# A nanobody against an archaeal ArnR1-like winged helix protein

A leucine just after a proline stood out on the target surface, where the starting nanobody surrounded it with side chains from its framework and CDR loops. The target was an ArnR1-like winged helix-turn-helix domain-containing protein from a Candidatus Bathyarchaeota archaeon. All structures and binding effects were computed, not measured.

Target sequence: MKLDFPSGRRGSLVITVTILRAARKGMLKTHLISSVSLSCEQFNRYLGFLKAKGFVEGYGRLYKTTEKGLELISEFESSPLTRSVLTT

Starting nanobody: QVQLVESGGGLVQAGGSLRLSCAASRRTGRIANMAWFRQAPGKEREFVAKINFLLDLITYGDSVKGRFTISRDKGKNTVYLQMDSLKPEDTAVYYCAAEERRRGGGGYTYDVYWGQGTQVTVSS

Structure prediction before any mutation:
Amino acid sequence: MKLDFPSGRRGSLVITVTILRAARKGMLKTHLISSVSLSCEQFNRYLGFLKAKGFVEGYGRLYKTTEKGLELISEFESSPLTRSVLTT
Amino acid sequence: QVQLVESGGGLVQAGGSLRLSCAASRRTGRIANMAWFRQAPGKEREFVAKINFLLDLITYGDSVKGRFTISRDKGKNTVYLQMDSLKPEDTAVYYCAAEERRRGGGGYTYDVYWGQGTQVTVSS
Repeated sequence: MKLDFPSGRRGSLVITVTILRAARKGMLKTHLISSVSLSCEQFNRYLGFLKAKGFVEGYGRLYKTTEKGLELISEFESSPLTRSVLTT
Repeated sequence: QVQLVESGGGLVQAGGSLRLSCAASRRTGRIANMAWFRQAPGKEREFVAKINFLLDLITYGDSVKGRFTISRDKGKNTVYLQMDSLKPEDTAVYYCAAEERRRGGGGYTYDVYWGQGTQVTVSS
């Protein structure tokens, strides 16, 4: 079973990267939720996707962006093809 | 330097199907994205479909959504474009693009490489 990328094409990648940036040094789930202005249900869907794909790892109640997650941040900031999709 | 080999183009009647493929070789880094674009005579190049390899996220242009399907071989840098319910308006040269990510200079460098294109002609 494969988890799908959360809905909302323009906002979903931005929200994903926002979560990954916030969790770079490890962060409590409650603080992550407040950082992105999502409902708990919406946030859990994003977090579930990020964990399943290996972009973030859990450590008790702390969540930390993995090296793969840092690569995704880099793509969002610098990749021409990733960036071009966002601007259409 | 990445080389792209496209295949599968040709002539087909409206309502028919074609499958394009594109293989990336000679890469020195990881492929971040592979995509299909098309260009009809006298028009600007148009985005068709893309796979982002980190997210396994597929994106389609509005004009092909629901009719075209992009896919890839797991663990390979080969992508496919299944083109169904073809219309004369789909007639164009189809280009594969691959984006290579390499380490360099204290960060990552992203470079986009393009294939030579394959002609798709849809007759009525």

Numbering ran sequentially along each chain, without an antibody scheme. That leucine was target Leu81, while binder CDR2 lay against target Phe5, Phe49, Phe55 and Leu72. Each step changed the parent sequence, meaning the best nanobody up to that point.

## CDR2 and the Glu75 edge

With phenylalanine in place of Leu55, predicted binding was greatly enhanced. The leucine had touched target Phe5, Phe49, Phe55 and Leu72. In a shifted pose, the ring kept the last two and reached target Lys68, Glu71 and Glu75, while binder Leu57 took over Phe49. A broad, flat side chain probably covered this surface better. The variant became the parent sequence.

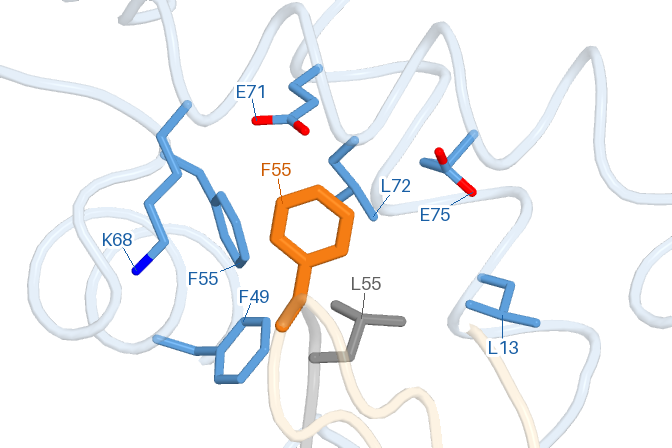
Phenylalanine in place of Leu55 near target Phe55, Lys68, Glu71 and Leu72, with the old side chain gray, the new one orange and the target blue. Each close-up shows one of several predicted models, with close polar atoms joined by dashes; the description keeps to bonds found in a majority of the models.

In the variant with serine in place of Asn33, aspartate in place of Glu99, valine in place of Arg101 and tryptophan in place of Tyr110, the modelled interaction was weakened. Arg101's salt bridge and Tyr110's hydrogen bond to target Glu75 disappeared. Binder Ser33 and Lys50 engaged Glu75 instead, and the tryptophan bonded to target Ser74. These replacements apparently fell short, though no single change could be blamed.

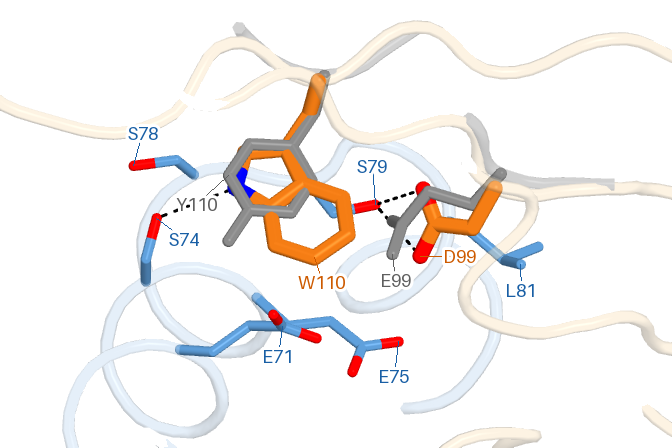
Tryptophan in place of Tyr110 and aspartate in place of Glu99 near target Glu75, Ser79 and Leu81, with the old binder laid onto the new pose.

Histidine in place of Asn33, threonine in place of Lys50, lysine in place of Leu57 and leucine in place of Arg101 were together predicted to reduce affinity sharply. No reliable complex emerged. Possible causes included losing the arginine's salt bridge and putting a charge where Leu57 had met target Phe49 and Leu72.

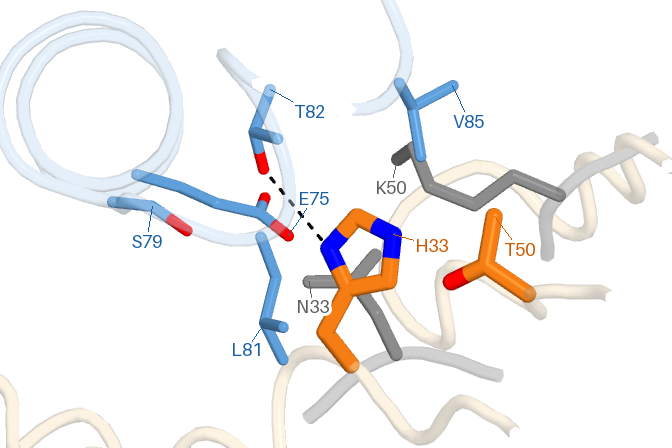
Histidine in place of Asn33 and threonine in place of Lys50, near target Ser79, Leu81 and Val85.

With phenylalanine in place of Leu54, tyrosine in place of Phe55, threonine in place of Leu57 and glycine in place of Ala97, computed binding was greatly reduced. The placement became uncertain. Three changes had reshaped the hydrophobic CDR2 tip, and glycine removed a methyl group that had touched target Leu81. The parent sequence stayed.

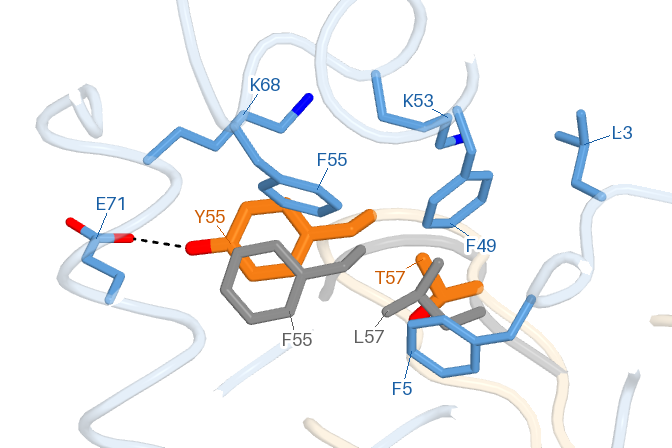
Tyrosine in place of Phe55 and threonine in place of Leu57, near target Phe49, Phe55 and Lys68.

## The Asp4 loop and the Leu81 surroundings

In the variant with serine in place of Ala32, histidine in place of Ile58, aspartate in place of Glu99 and leucine in place of Val112, the predicted interaction was strengthened. Ile58 had only grazed the target, whereas histidine hydrogen-bonded to target Asp4. The shorter Asp99 kept its bonds to target Ser79 and the Leu81 backbone, and no longer lay close to the like-charged target Glu75. Leu112 reached target Pro80 as well as Leu81. All four changes were carried forward, their shares unresolved.

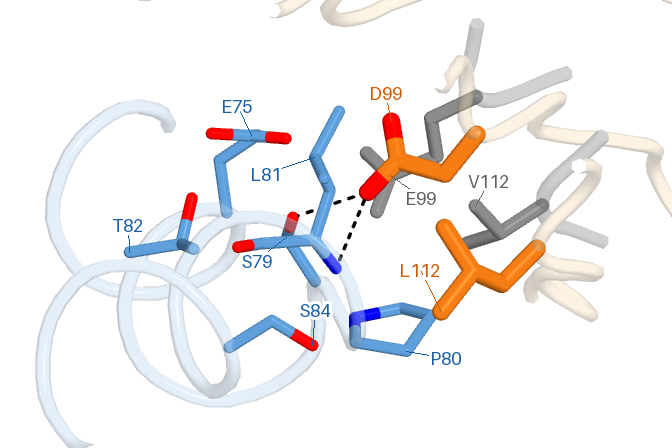
Aspartate in place of Glu99 and leucine in place of Val112, near target Ser79, Pro80 and Leu81.

Alanine in place of Ser32, a return to the starting residue, was predicted to enhance affinity over the parent sequence. Both side chains only brushed target Glu75, so contacts did not explain the gain. This variant became the parent sequence.

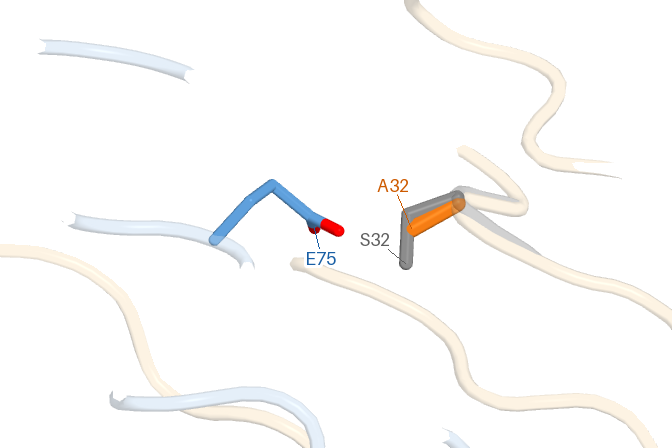
Alanine in place of Ser32, beside target Glu75.

With leucine in place of Ala35 and phenylalanine in place of each of Leu57, Tyr110 and Leu112, modelled binding fell steeply. No dependable pose was found. Ala35 and Leu112 had both touched target Leu81, so larger groups may have crowded it. Position 110 also lost the hydroxyl available to target Glu75.

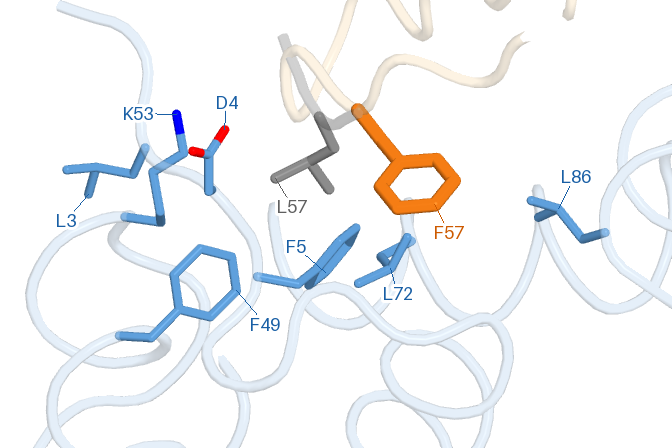
Phenylalanine in place of Leu57, near target Phe5, Phe49 and Lys53.

## The patch around target Phe55

In the variant with lysine in place of Phe55, the computed interaction was much weakened. Lysine touched the same target Phe55, Lys68, Glu71 and Leu72 and added a salt bridge to Glu71, but the backbone hydrogen bond to target Lys53 was lost. A flexible, charged chain was probably a poor substitute for a ring on this surface.

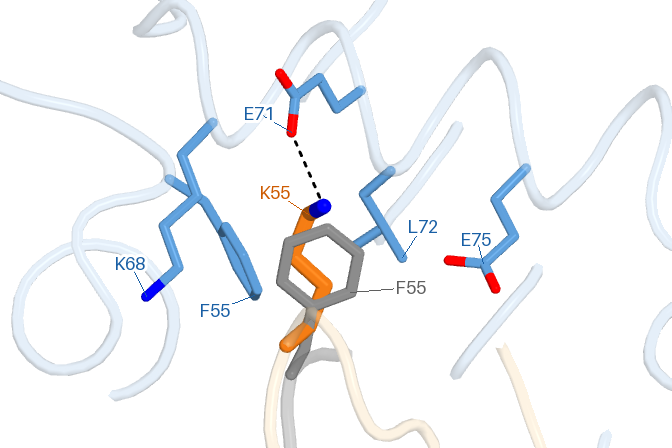
Lysine in place of Phe55, near target Phe55, Glu71 and Leu72.

Isoleucine in place of Phe55, glutamate in place of both Asp56 and Asp111, and phenylalanine in place of Leu112 were predicted to lower affinity greatly. The pose shifted, and isoleucine took up the contacts of the original leucine. Glu56 gained a salt bridge to target Lys53, but Phe112 lost target Pro80, and binder Ala35 and Phe37 left Leu81. Disturbed packing at both patches plausibly outweighed the new charge pair.

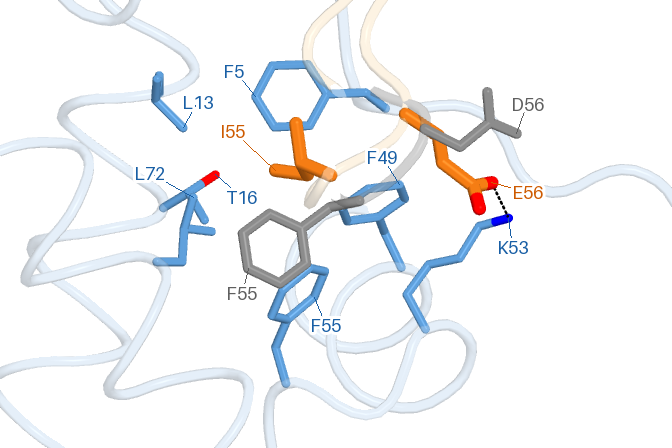
Isoleucine in place of Phe55 and glutamate in place of Asp56, near target Phe5, Phe49 and Lys53.

With threonine in place of Phe55, predicted binding was greatly reduced. The small side chain retained only target Phe55 and Leu72. The pose moved, and binder Phe37 came away from target Ser84, Val85 and Thr88, suggesting that the ring had helped position the whole nanobody.

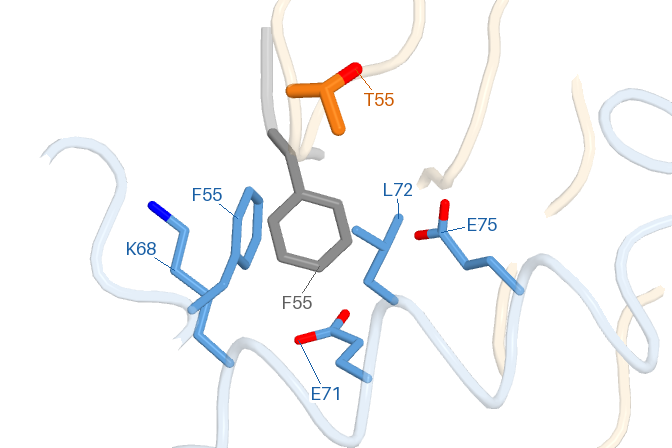
Threonine in place of Phe55, near target Phe55 and Leu72.

In the variant with tryptophan in place of Leu57, the modelled interaction was far weaker. Leucine had nestled among target Asp4, Phe5, Phe49, Lys53 and Phe55, whereas tryptophan met Leu3 and Leu72 instead. Binder Phe37 again lost contacts. The indole seemed too large for the leucine's niche, and the parent sequence was kept.

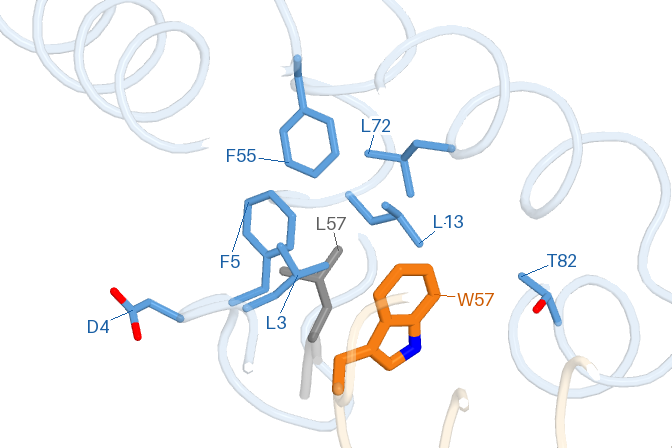
Tryptophan in place of Leu57, near target Leu3, Phe5 and Leu72.

## The stretch from Glu75 to Leu81

Glutamate in place of Tyr110 was predicted to reduce affinity greatly. Tyrosine had hydrogen-bonded to target Glu75 and lain along Ser78, Ser79 and Pro80, but glutamate made no lasting contact. Lost ring packing and repulsion from Glu75 were likely reasons, even though binder Tyr108 picked up a bond to that residue.

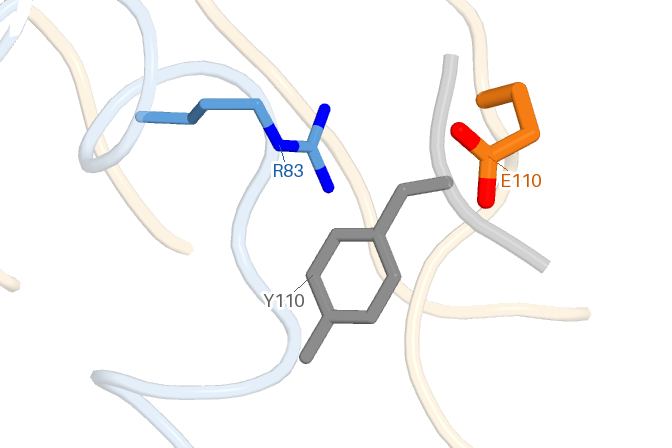
Glutamate in place of Tyr110, shown with target Arg83 and with the old binder laid onto the new pose.

With glycine in place of Leu54, tyrosine in place of Leu57, tryptophan in place of Tyr110 and isoleucine in place of Asp111, computed binding dropped sharply. The pose shifted, and Tyr57 left the leucine's niche for target Leu13. Trp110 preserved the tyrosine's packing without its hydrogen bond, and neither Gly54 nor Ile111 held a contact. Several losses probably combined.

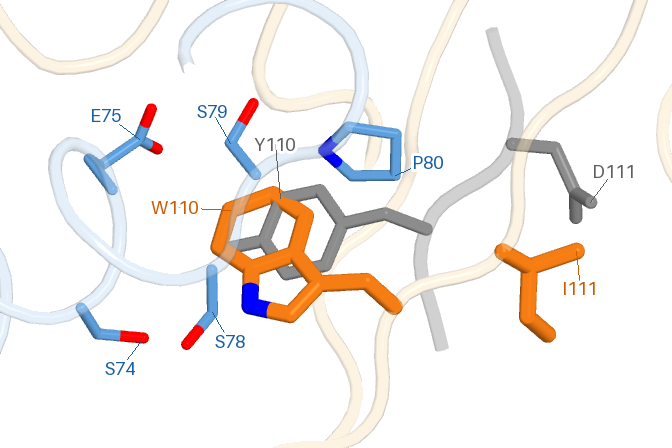
Tryptophan in place of Tyr110 and isoleucine in place of Asp111, near target Glu75, Ser78 and Pro80.

In the variant with tyrosine in place of both Asn33 and Asp99, leucine in place of Met34 and tryptophan in place of Ala97, the predicted interaction was severely weakened. The nanobody could not be placed reliably. Large rings probably crowded target Leu81, and they replaced the residues that had hydrogen-bonded to target Ser79.

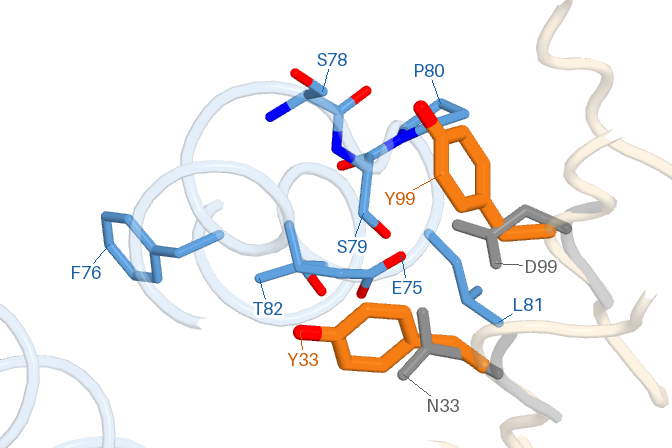
Tyrosine in place of Asp99 and Asn33 near target Ser79 and Leu81, with the variant laid onto the earlier design's pose.

Isoleucine in place of Leu54 was predicted to leave affinity about unchanged. Leucine had rested on target Glu75, while isoleucine only skimmed Glu71 and Glu75, suggesting that this contact mattered little. The change was not adopted.

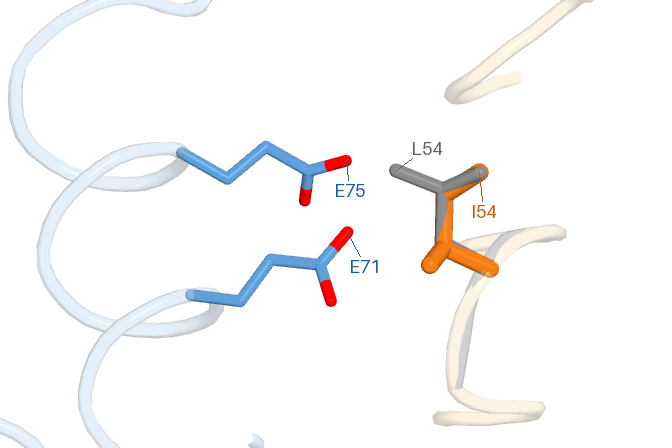
Isoleucine in place of Leu54, near target Glu71 and Glu75.

With glutamine in place of Phe55, alanine in place of Arg101, leucine in place of Tyr110 and tyrosine in place of Leu112, modelled binding was greatly reduced. No trustworthy pose remained. The set removed two well-packed rings along with the arginine, which in this parent sequence had paired with target Glu71.

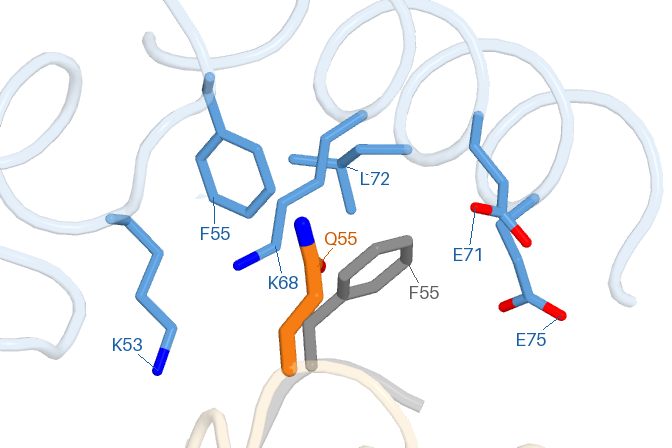
Glutamine in place of Phe55 near target Phe55, Lys68 and Leu72, with the variant laid onto the earlier design's pose.

In the variant with tyrosine in place of Ala97, the computed interaction was much weakened. This change alone left the binding mode uncertain. Alanine had sat directly against target Leu81, where there was probably no room for a ring.

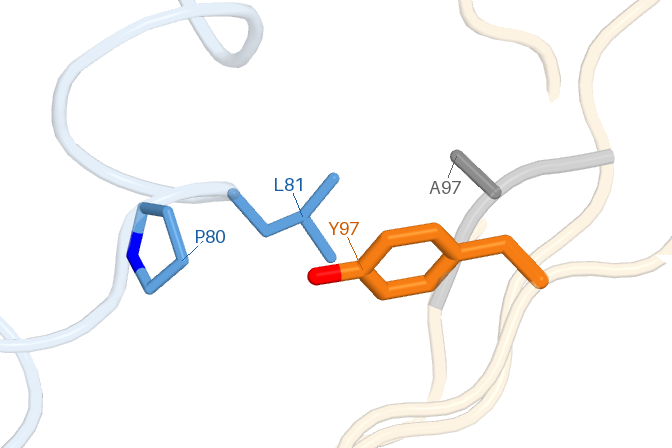
Tyrosine in place of Ala97, near target Pro80 and Leu81.

## The whole interface

The best design carried phenylalanine in place of Leu55, histidine in place of Ile58, aspartate in place of Glu99 and leucine in place of Val112. It had a confidently modelled interface and far better predicted binding than the start.

Final nanobody: QVQLVESGGGLVQAGGSLRLSCAASRRTGRIANMAWFRQAPGKEREFVAKINFLFDLHTYGDSVKGRFTISRDKGKNTVYLQMDSLKPEDTAVYYCAADERRRGGGGYTYDLYWGQGTQVTVSS

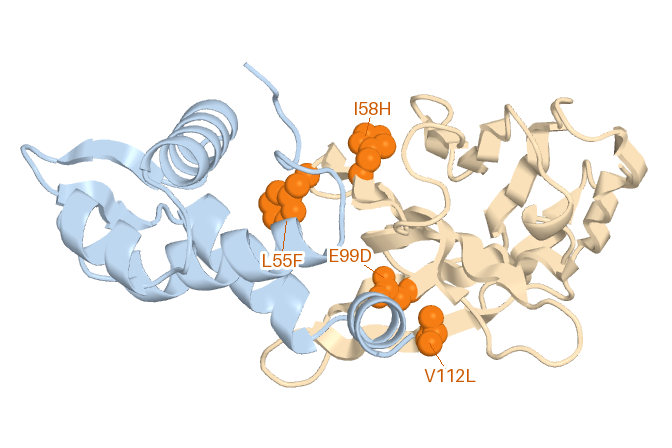
The final complex, with the target pale blue, the binder pale orange and side chains that differ from the start as orange spheres.

The predictions favored two hydrophobic anchors. In CDR2, these were binder Phe55 against target Phe55 and Leu72, with a medium-sized Leu57 beside target Phe5 and Phe49. Around target Leu81, they favored a small Ala97 within a lining of binder Ala35, Phe37 and Leu112. Binder Tyr110 supplied both a ring and a hydrogen bond along the stretch from target Glu75 to Pro80.

The favored polar contacts joined binder Asn33 and Asp99 to target Ser79, binder His58 to target Asp4, and binder Arg101 to target Glu71, although none was tested alone. Binder position 32 did better with alanine than serine, and position 54 tolerated isoleucine. The predictions argued against a small or charged residue at 55, bulky rings at 57 or 97, an acid at 110, and trading close packing for a salt bridge.